The binder covers a largely helical face of its target, a bacterial four-helix bundle protein. On this surface an exposed tryptophan lies among small and aliphatic side chains, with charged residues around the rim. All structures here are computed, and every effect on binding reflects a model's assessment of the interface rather than a measurement.

Target: MSEDETIQHGGRGQYKLEAWKASRALVKKIYLLTQSFPKEEMFGLTSQMRRAAVSIPSNIAEGAARAGNKEFAQFLNMARGSLSELETQLLIACDLAYIRSNDPVFDIVDHVSRLITGLHKTVRS

Starting minibinder: SSEAEAKDPRRIRRVAADFFAMSAGLGLRKMIKLIKQYMKDNPDASEQLKKVLRWMIKGFEAEL

Predicted structure:
Amino acid sequence: MSEDETIQHGGRGQYKLEAWKASRALVKKIYLLTQSFPKEEMFGLTSQMRRAAVSIPSNIAEGAARAGNKEFAQFLNMARGSLSELETQLLIACDLAYIRSNDPVFDIVDHVSRLITGLHKTVRS
Amino acid sequence: SSEAEAKDPRRIRRVAADFFAMSAGLGLRKMIKLIKQYMKDNPDASEQLKKVLRWMIKGFEAEL
Repeated sequence: MSEDETIQHGGRGQYKLEAWKASRALVKKIYLLTQSFPKEEMFGLTSQMRRAAVSIPSNIAEGAARAGNKEFAQFLNMARGSLSELETQLLIACDLAYIRSNDPVFDIVDHVSRLITGLHKTVRS
Repeated sequence: SSEAEAKDPRRIRRVAADFFAMSAGLGLRKMIKLIKQYMKDNPDASEQLKKVLRWMIKGFEAEL
């Protein structure tokens, strides 16, 4: 067994950490972004977006801590569902003029989506 | 333990989500300290929750 696999730098271990780190960066962006939303949204769209955002790294961590690929794939599917929910909420925020349609957050969403999808393919195969 | 894991998936998601919410405003060393303290304060946490928290600690440590 290579040192990389035992130190978290081997194959799937590194891919898990990259997806997890990117999803945490998305959480930080969502918290910063929603700070400027009207305070009427604190228990509405702001709360919903923050909850969807934190679910993504939570599901990655929960899946990664389990031994089986089947369970990990299920948690990665849940993370993708939370990301899709968050993207819809971001589009709603655009419709309400809370954020601009060209906000960098949409690139972060795409980046996280690609990493989770790639990770899902490695556990499926 | 299978009973704790079967009964507490919602608890695991909530605890992890709380730490990720905190991580939006805290540095890596503080996050590691808080998770370790939580584990000390909650020795009866399920084995699956402990595995998730230990994985998160290792992930944060890898970024230091």

The 64-residue binder engages the target through its first and third helices. Each trial modifies the template, meaning the best design so far, and is compared with it. Swaps are always in the binder, and the residues they contact belong to the target.

Trial 1 combines V52L and W55R in the third helix. Val52 rests on target Ala61, Glu62 and Ala65, and Trp55 on Leu17, Trp20, Ala61 and Ala64. The variant ranks far worse and cannot be placed reliably. Arginine probably suits this nonpolar patch poorly, though leucine may share the blame.

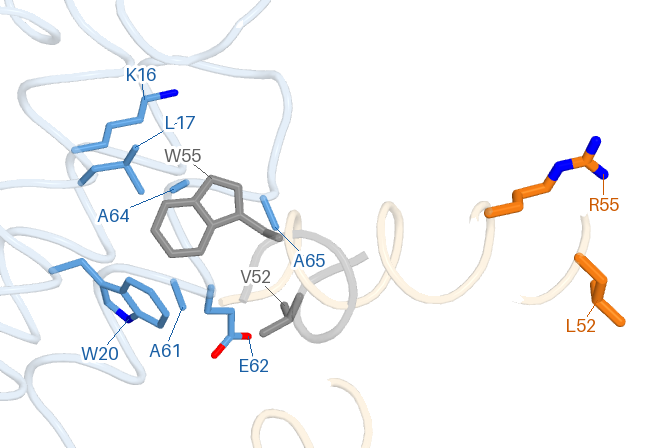
W55R and V52L are overlaid on the earlier pose near Leu17, Trp20 and Ala61, with old side chains gray, new ones orange and target residues blue. Each close-up shows one of several predicted models, with close polar atoms joined by dashes; the description keeps to bonds found in a majority of the models.

Trial 2 makes I12M and A17L in the first helix. Ile12 lies against target Glu62, while Ala17 touches Val54 and hydrogen-bonds through its backbone to Ser58. The pair underperforms heavily in silico, leaving the pose uncertain. Leucine may reach too far for so close an approach, but methionine's effect cannot be separated.

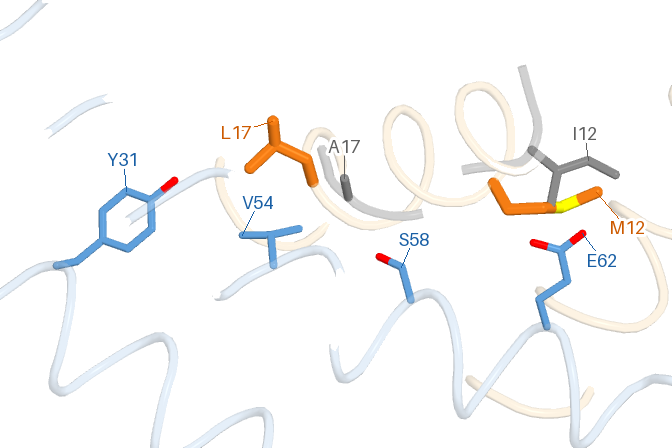
A17L and I12M are shown with target Val54, Ser58 and Glu62.

In trial 3, A21V and A62E replace alanines that only graze the target, the former at Tyr31 and Val54, the latter at Leu17. The design comes out far behind in the prediction. Val21 now meets Tyr31 and Glu62 meets Leu17, but binder Phe20 loses Val54 and binder Ala24 loses Tyr31. The added bulk may displace existing packing.

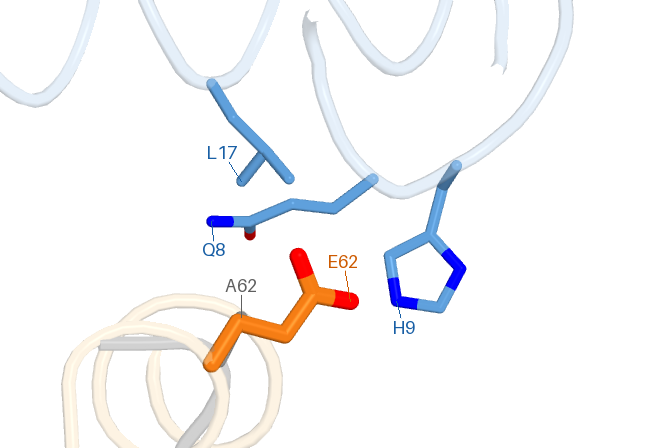
A62E is shown with target Gln8, His9 and Leu17.

Trial 4 pairs Q48F with A62Y. Gln48 leans on target Arg66, and Ala62 skims Leu17. These swaps are expected to reduce affinity sharply. No dependable pose emerges, perhaps because one or both rings are hard to accommodate at the interface margins.

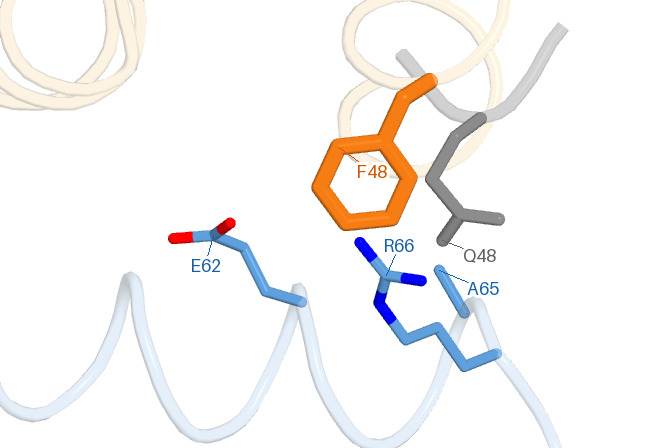
Q48F is shown with target Glu62, Ala65 and Arg66.

Trial 5 introduces R13K and A16V. Arg13 has only faint contact with target Ser58 and Glu62, and Ala16 sits against Ser58. The variant ranks better and becomes the template. Lys13 forms a salt bridge with Glu62 and Val16 stays on Ser58, although binder Ala17 loosens from Val54. The charge pair or valine's fuller packing could explain the gain.

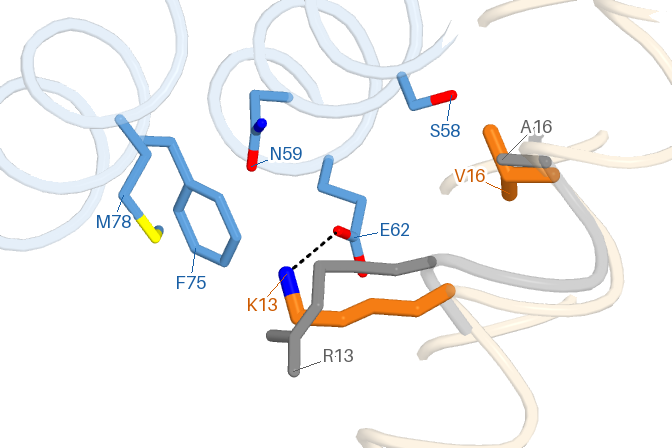
R13K and A16V are shown with target Ser58, Asn59 and Glu62.

Trial 6 applies K13R and A17E, changing the lysine paired with target Glu62 and an alanine now only brushing Val54 and Ser58. The ranking holds about level, so the template stays. Arg13 forms no salt bridge, while Glu17 reaches Val54. Either the bridge matters little or the new contact offsets its loss.

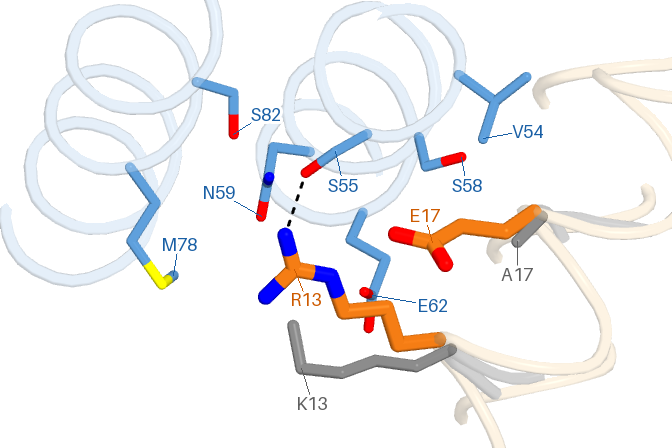
K13R and A17E are shown with target Val54, Ser55, Asn59 and Glu62.

Trial 7 tests Q48K and W55Q, at the glutamine beside target Arg66 and the tryptophan spanning Leu17, Trp20, Ala61 and Ala64. The result ranks far lower, without a trustworthy pose. Glutamine probably cannot replace the broad nonpolar ring, and lysine may be repelled by Arg66.

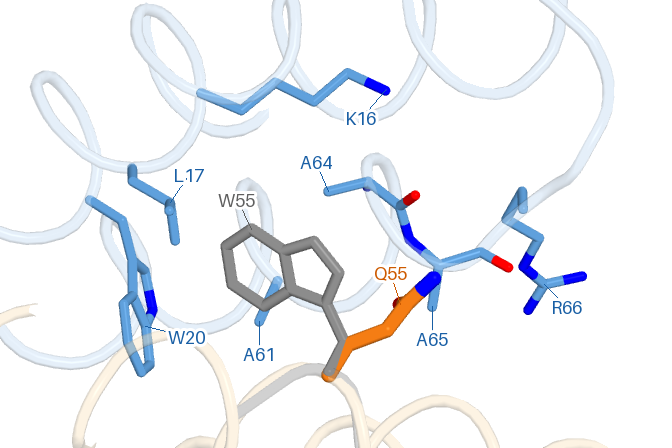
W55Q is overlaid on the earlier pose near target Leu17, Trp20, Ala61 and Ala64.

Trial 8 joins L28F to V52L. Leu28, in the second helix, just reaches target Arg24, and Val52 covers Ala61, Glu62 and Ala65. A large drop in affinity is predicted, and the binder's placement is unresolved. Both designs containing Leu52 fare this way, suggesting that its shape fits poorly, although neither isolates it.

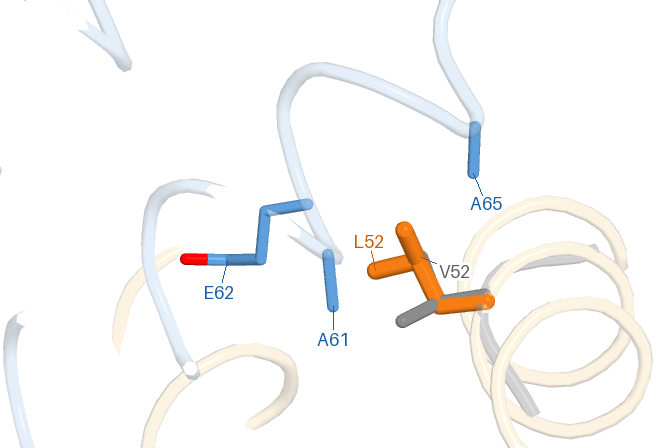
V52L is overlaid on the earlier pose near target Ala61, Glu62 and Ala65.

In trial 9, G59D and F60L alter neighbors in the third helix. Gly59 lies just within reach of target Leu17 and Trp20, and Phe60 presses on Trp20 and Arg24. The variant underperforms by a wide margin in silico. Leu60 keeps both partners and Asp59 contacts Trp20. Elsewhere, binder Trp55 gains Lys16 and Ala17 regains its hydrogen bond, but the Lys13 salt bridge disappears. A carboxylate against the tryptophan is plausibly costly, as is losing the phenyl ring.

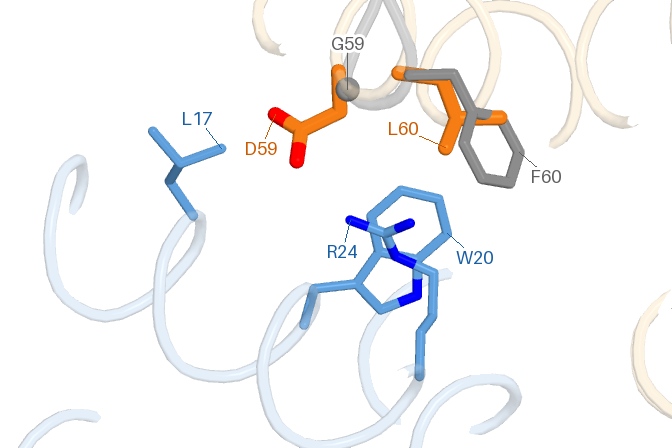
F60L and G59D are shown with target Leu17, Trp20 and Arg24.

Trial 10 makes L28A and A62K, at residues in marginal contact with target Arg24 and Leu17, respectively. The prediction is essentially unchanged, and the template is retained. Ala28 has no stable partner, while Lys62 lies along Leu17. Position 62 can thus take a long side chain, perhaps because lysine's flexible methylenes suit leucine.

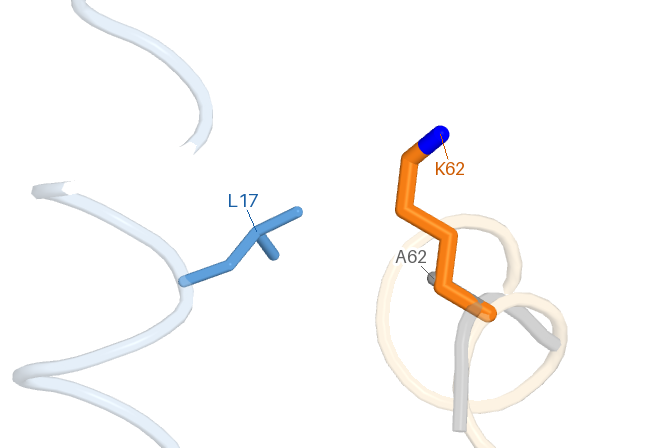
A62K is shown with target Leu17.

Trial 11 combines A21N and W55Y. Ala21 is at the edge of target Tyr31 and Val54, and Trp55 occupies the patch around Leu17 and Trp20. The design ranks much worse and yields no reliable pose. Tyrosine's hydroxyl may be unwelcome in that nonpolar patch, or asparagine may crowd position 21.

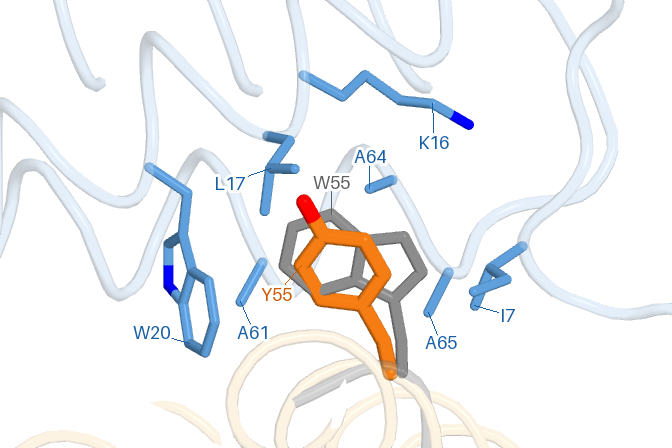
W55Y is shown with target Leu17, Trp20, Ala61 and Ala64.

Trial 12 introduces P9K and G59I. Pro9 has a glancing contact with target Glu62, as Gly59 does with Leu17 and Trp20. The variant comes out behind in the prediction. Lys9 grazes Arg66, Ile59 sits against Leu17 and Trp20, and the Lys13 salt bridge is lost. Even a nonpolar side chain at 59 may wedge the helices apart, although lysine near arginine could also contribute.

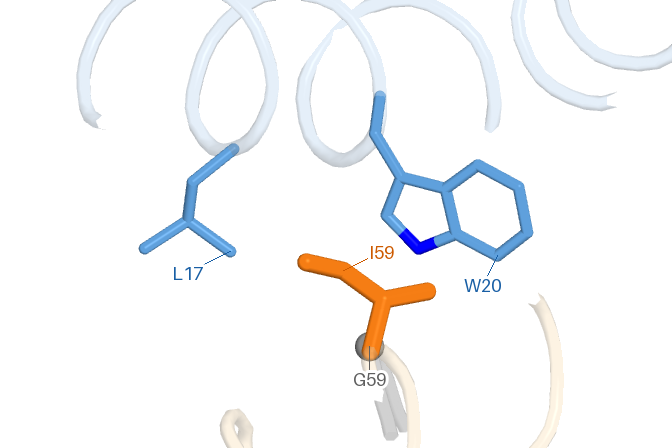
G59I is shown with target Leu17 and Trp20.

Trial 13 makes A17V and F20V. Ala17 is barely within range of target Val54 and Ser58, whereas Phe20 spreads across Trp20, Arg24, Pro57, Ser58 and Ala61. The pair outperforms the template in silico and is carried forward. Val20 contacts Val54, Pro57 and Ser58, and binder Val17 and Ala21 also settle on Val54. Binder Trp55 gains Lys16, while the Lys13 salt bridge lapses. Together, the compact valines probably let the first helix seat more snugly.

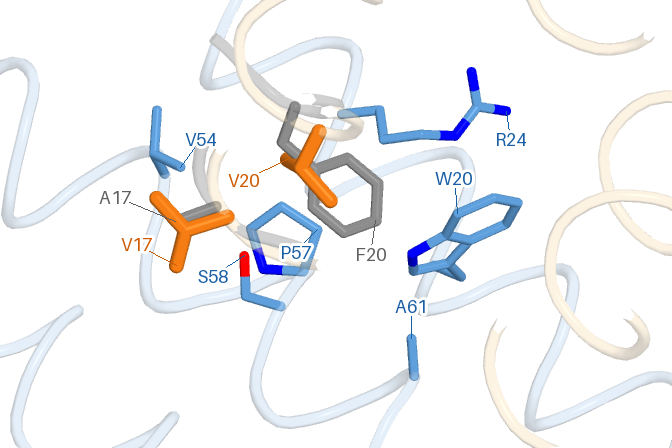
F20V and A17V are shown with target Trp20, Val54, Pro57 and Ser58.

Trial 14 tests K51E and V52I. Lys51 skims target Ala65, and Val52 rests on Ala61, Glu62 and Ala65. The variant ranks about the same and is not adopted. Both positions keep their contacts, though binder Ile12 loses Glu62. Isoleucine shares valine's beta branch, which may preserve a fit that leucine lacks.

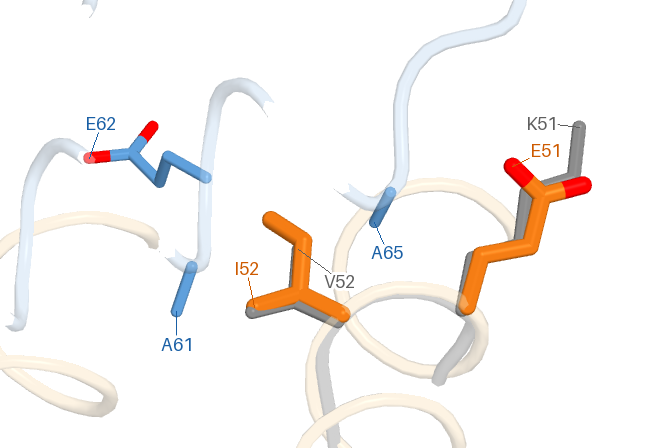
V52I and K51E are shown with target Ala61, Glu62 and Ala65.

Trial 15 pairs A24P with G59L. Ala24 contacts target Tyr31, and Gly59 sits lightly by Leu17 and Trp20. Predicted affinity falls steeply. The binder adopts a different pose, with Pro24 on Met42 and Phe43 and Leu59 on Lys28 and Tyr31. Proline may distort the first helix, and leucine probably lacks room in the original arrangement.

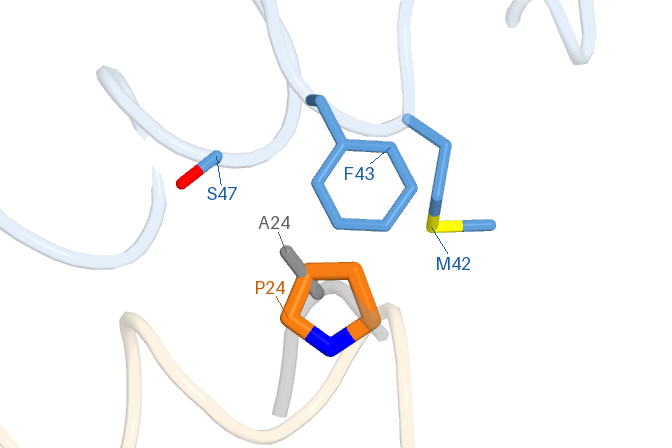
A24P is shown near target Met42 and Phe43, with the old binder overlaid on the new pose.

In trial 16, A21S and K51D change an alanine resting on target Val54 and a lysine grazing Ala65. Neither design comes out ahead in the prediction, so the template stands. Ser21 only brushes Tyr31 and Val54, Asp51 remains peripheral, and binder Gln48 loses Arg66. Serine may be tolerated because it is nearly as small as alanine.

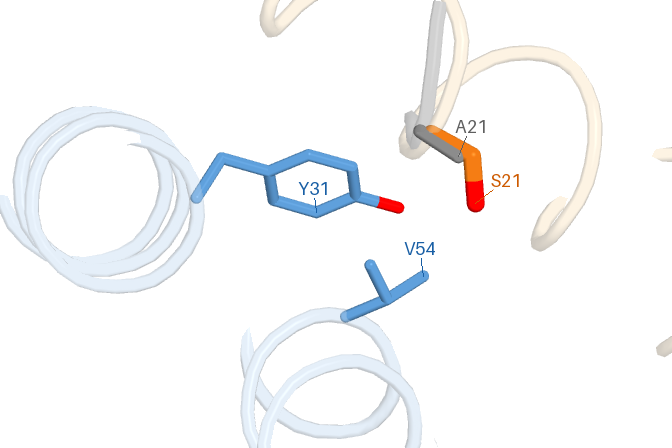
A21S is shown with target Tyr31 and Val54.

Trial 17 applies P9A and K33R, in the first and second helices, where neither residue has a persistent target contact in the template. The variant ranks higher and becomes the new template. The replacements also stay clear of the target, so contacts do not explain the gain. An effect on the binder's own fold is possible.

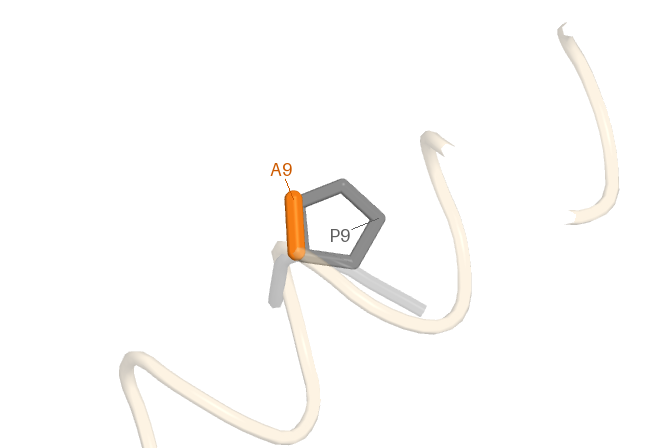
P9A is shown with no target residue close enough to be drawn.

Trial 18 combines V16A and M56I. Val16 lies on target Ser58, and Met56 on Trp20 and Ala61. Little change in affinity is expected, and the template is kept. Ala16 eases off Ser58, while Ile56 retains both partners. Binder Val20 gains Trp20, Ser23 hydrogen-bonds to Arg24 and the Gly59 backbone to Trp20, but Val52 loses Ala61. These shifts may roughly cancel.

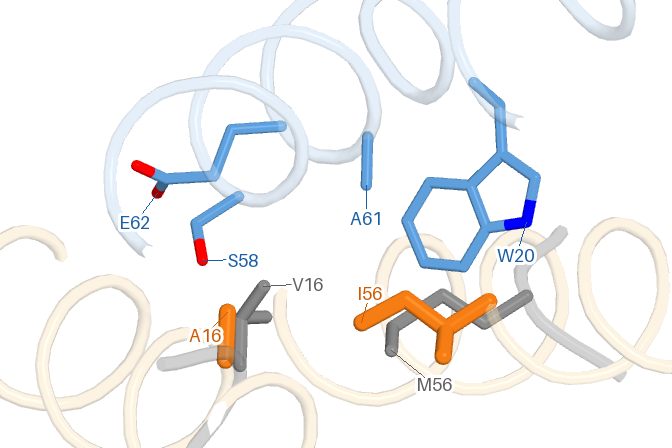
M56I and V16A are shown with target Trp20, Ser58 and Ala61.

Trial 19 makes L28P and W55F. Leu28 is in slight contact with target Arg24, and Trp55 covers Lys16, Leu17, Trp20, Ala61 and Ala64. The variant performs on a par with the template in silico and is not retained. Pro28 has no lasting partner, and Phe55 keeps all of tryptophan's. Binder Lys58 gains Leu17, while Val20 loses Ser58. A nonpolar aromatic ring appears sufficient at position 55.

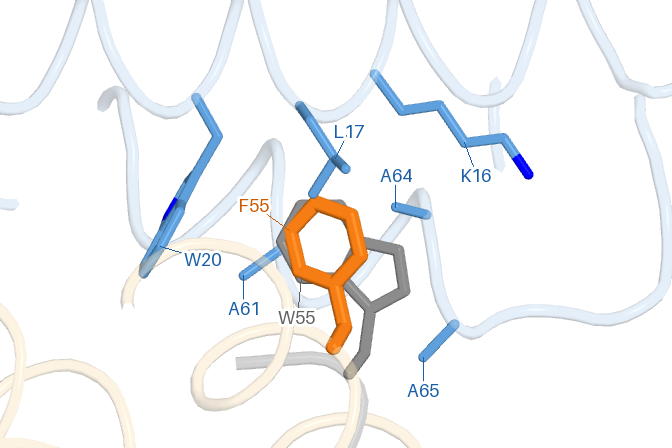
W55F is shown with target Lys16, Leu17, Trp20, Ala61 and Ala64.

The best design is the template from trial 17, carrying P9A, R13K, A16V, A17V, F20V and K33R. It ranks far better than the starting design, and its interface is predicted with confidence.

Final binder: SSEAEAKDARRIKRVVVDFVAMSAGLGLRKMIRLIKQYMKDNPDASEQLKKVLRWMIKGFEAEL

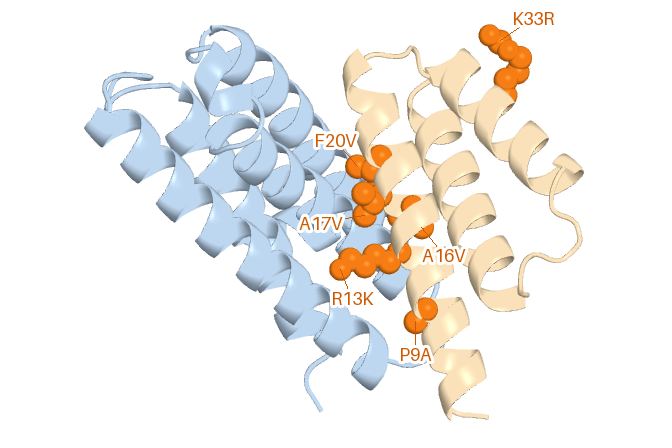
The final complex is shown with the target pale blue, the binder pale orange and side chains that differ from the start as orange spheres.

Because the swaps come in pairs, preferences at single positions remain inferences. The predictions favor a nonpolar third-helix face over target Leu17, Trp20 and Ala61 to Ala65. Tryptophan or phenylalanine suits binder position 55, valine or isoleucine suits 52, and methionine or isoleucine suits 56, with Phe60 alongside and glycine at 59. At the rim, binder Glu63 pairs with target Arg24, and Gln48 lies against Arg66.

Along the first helix, the predictions favor compact side chains: valines at 17 and 20 against target Val54, Pro57 and Ser58, valine or alanine at 16, alanine or serine at 21, and Ala24 against Tyr31. Binder positions 28 and 51 tolerate several substitutions, and a salt bridge from 13 appears dispensable. The changes to avoid, judging by the company they keep in poorly ranked designs, are polar groups at 55, leucine at 17 or 52, added bulk at 21 or 59, and proline at 24.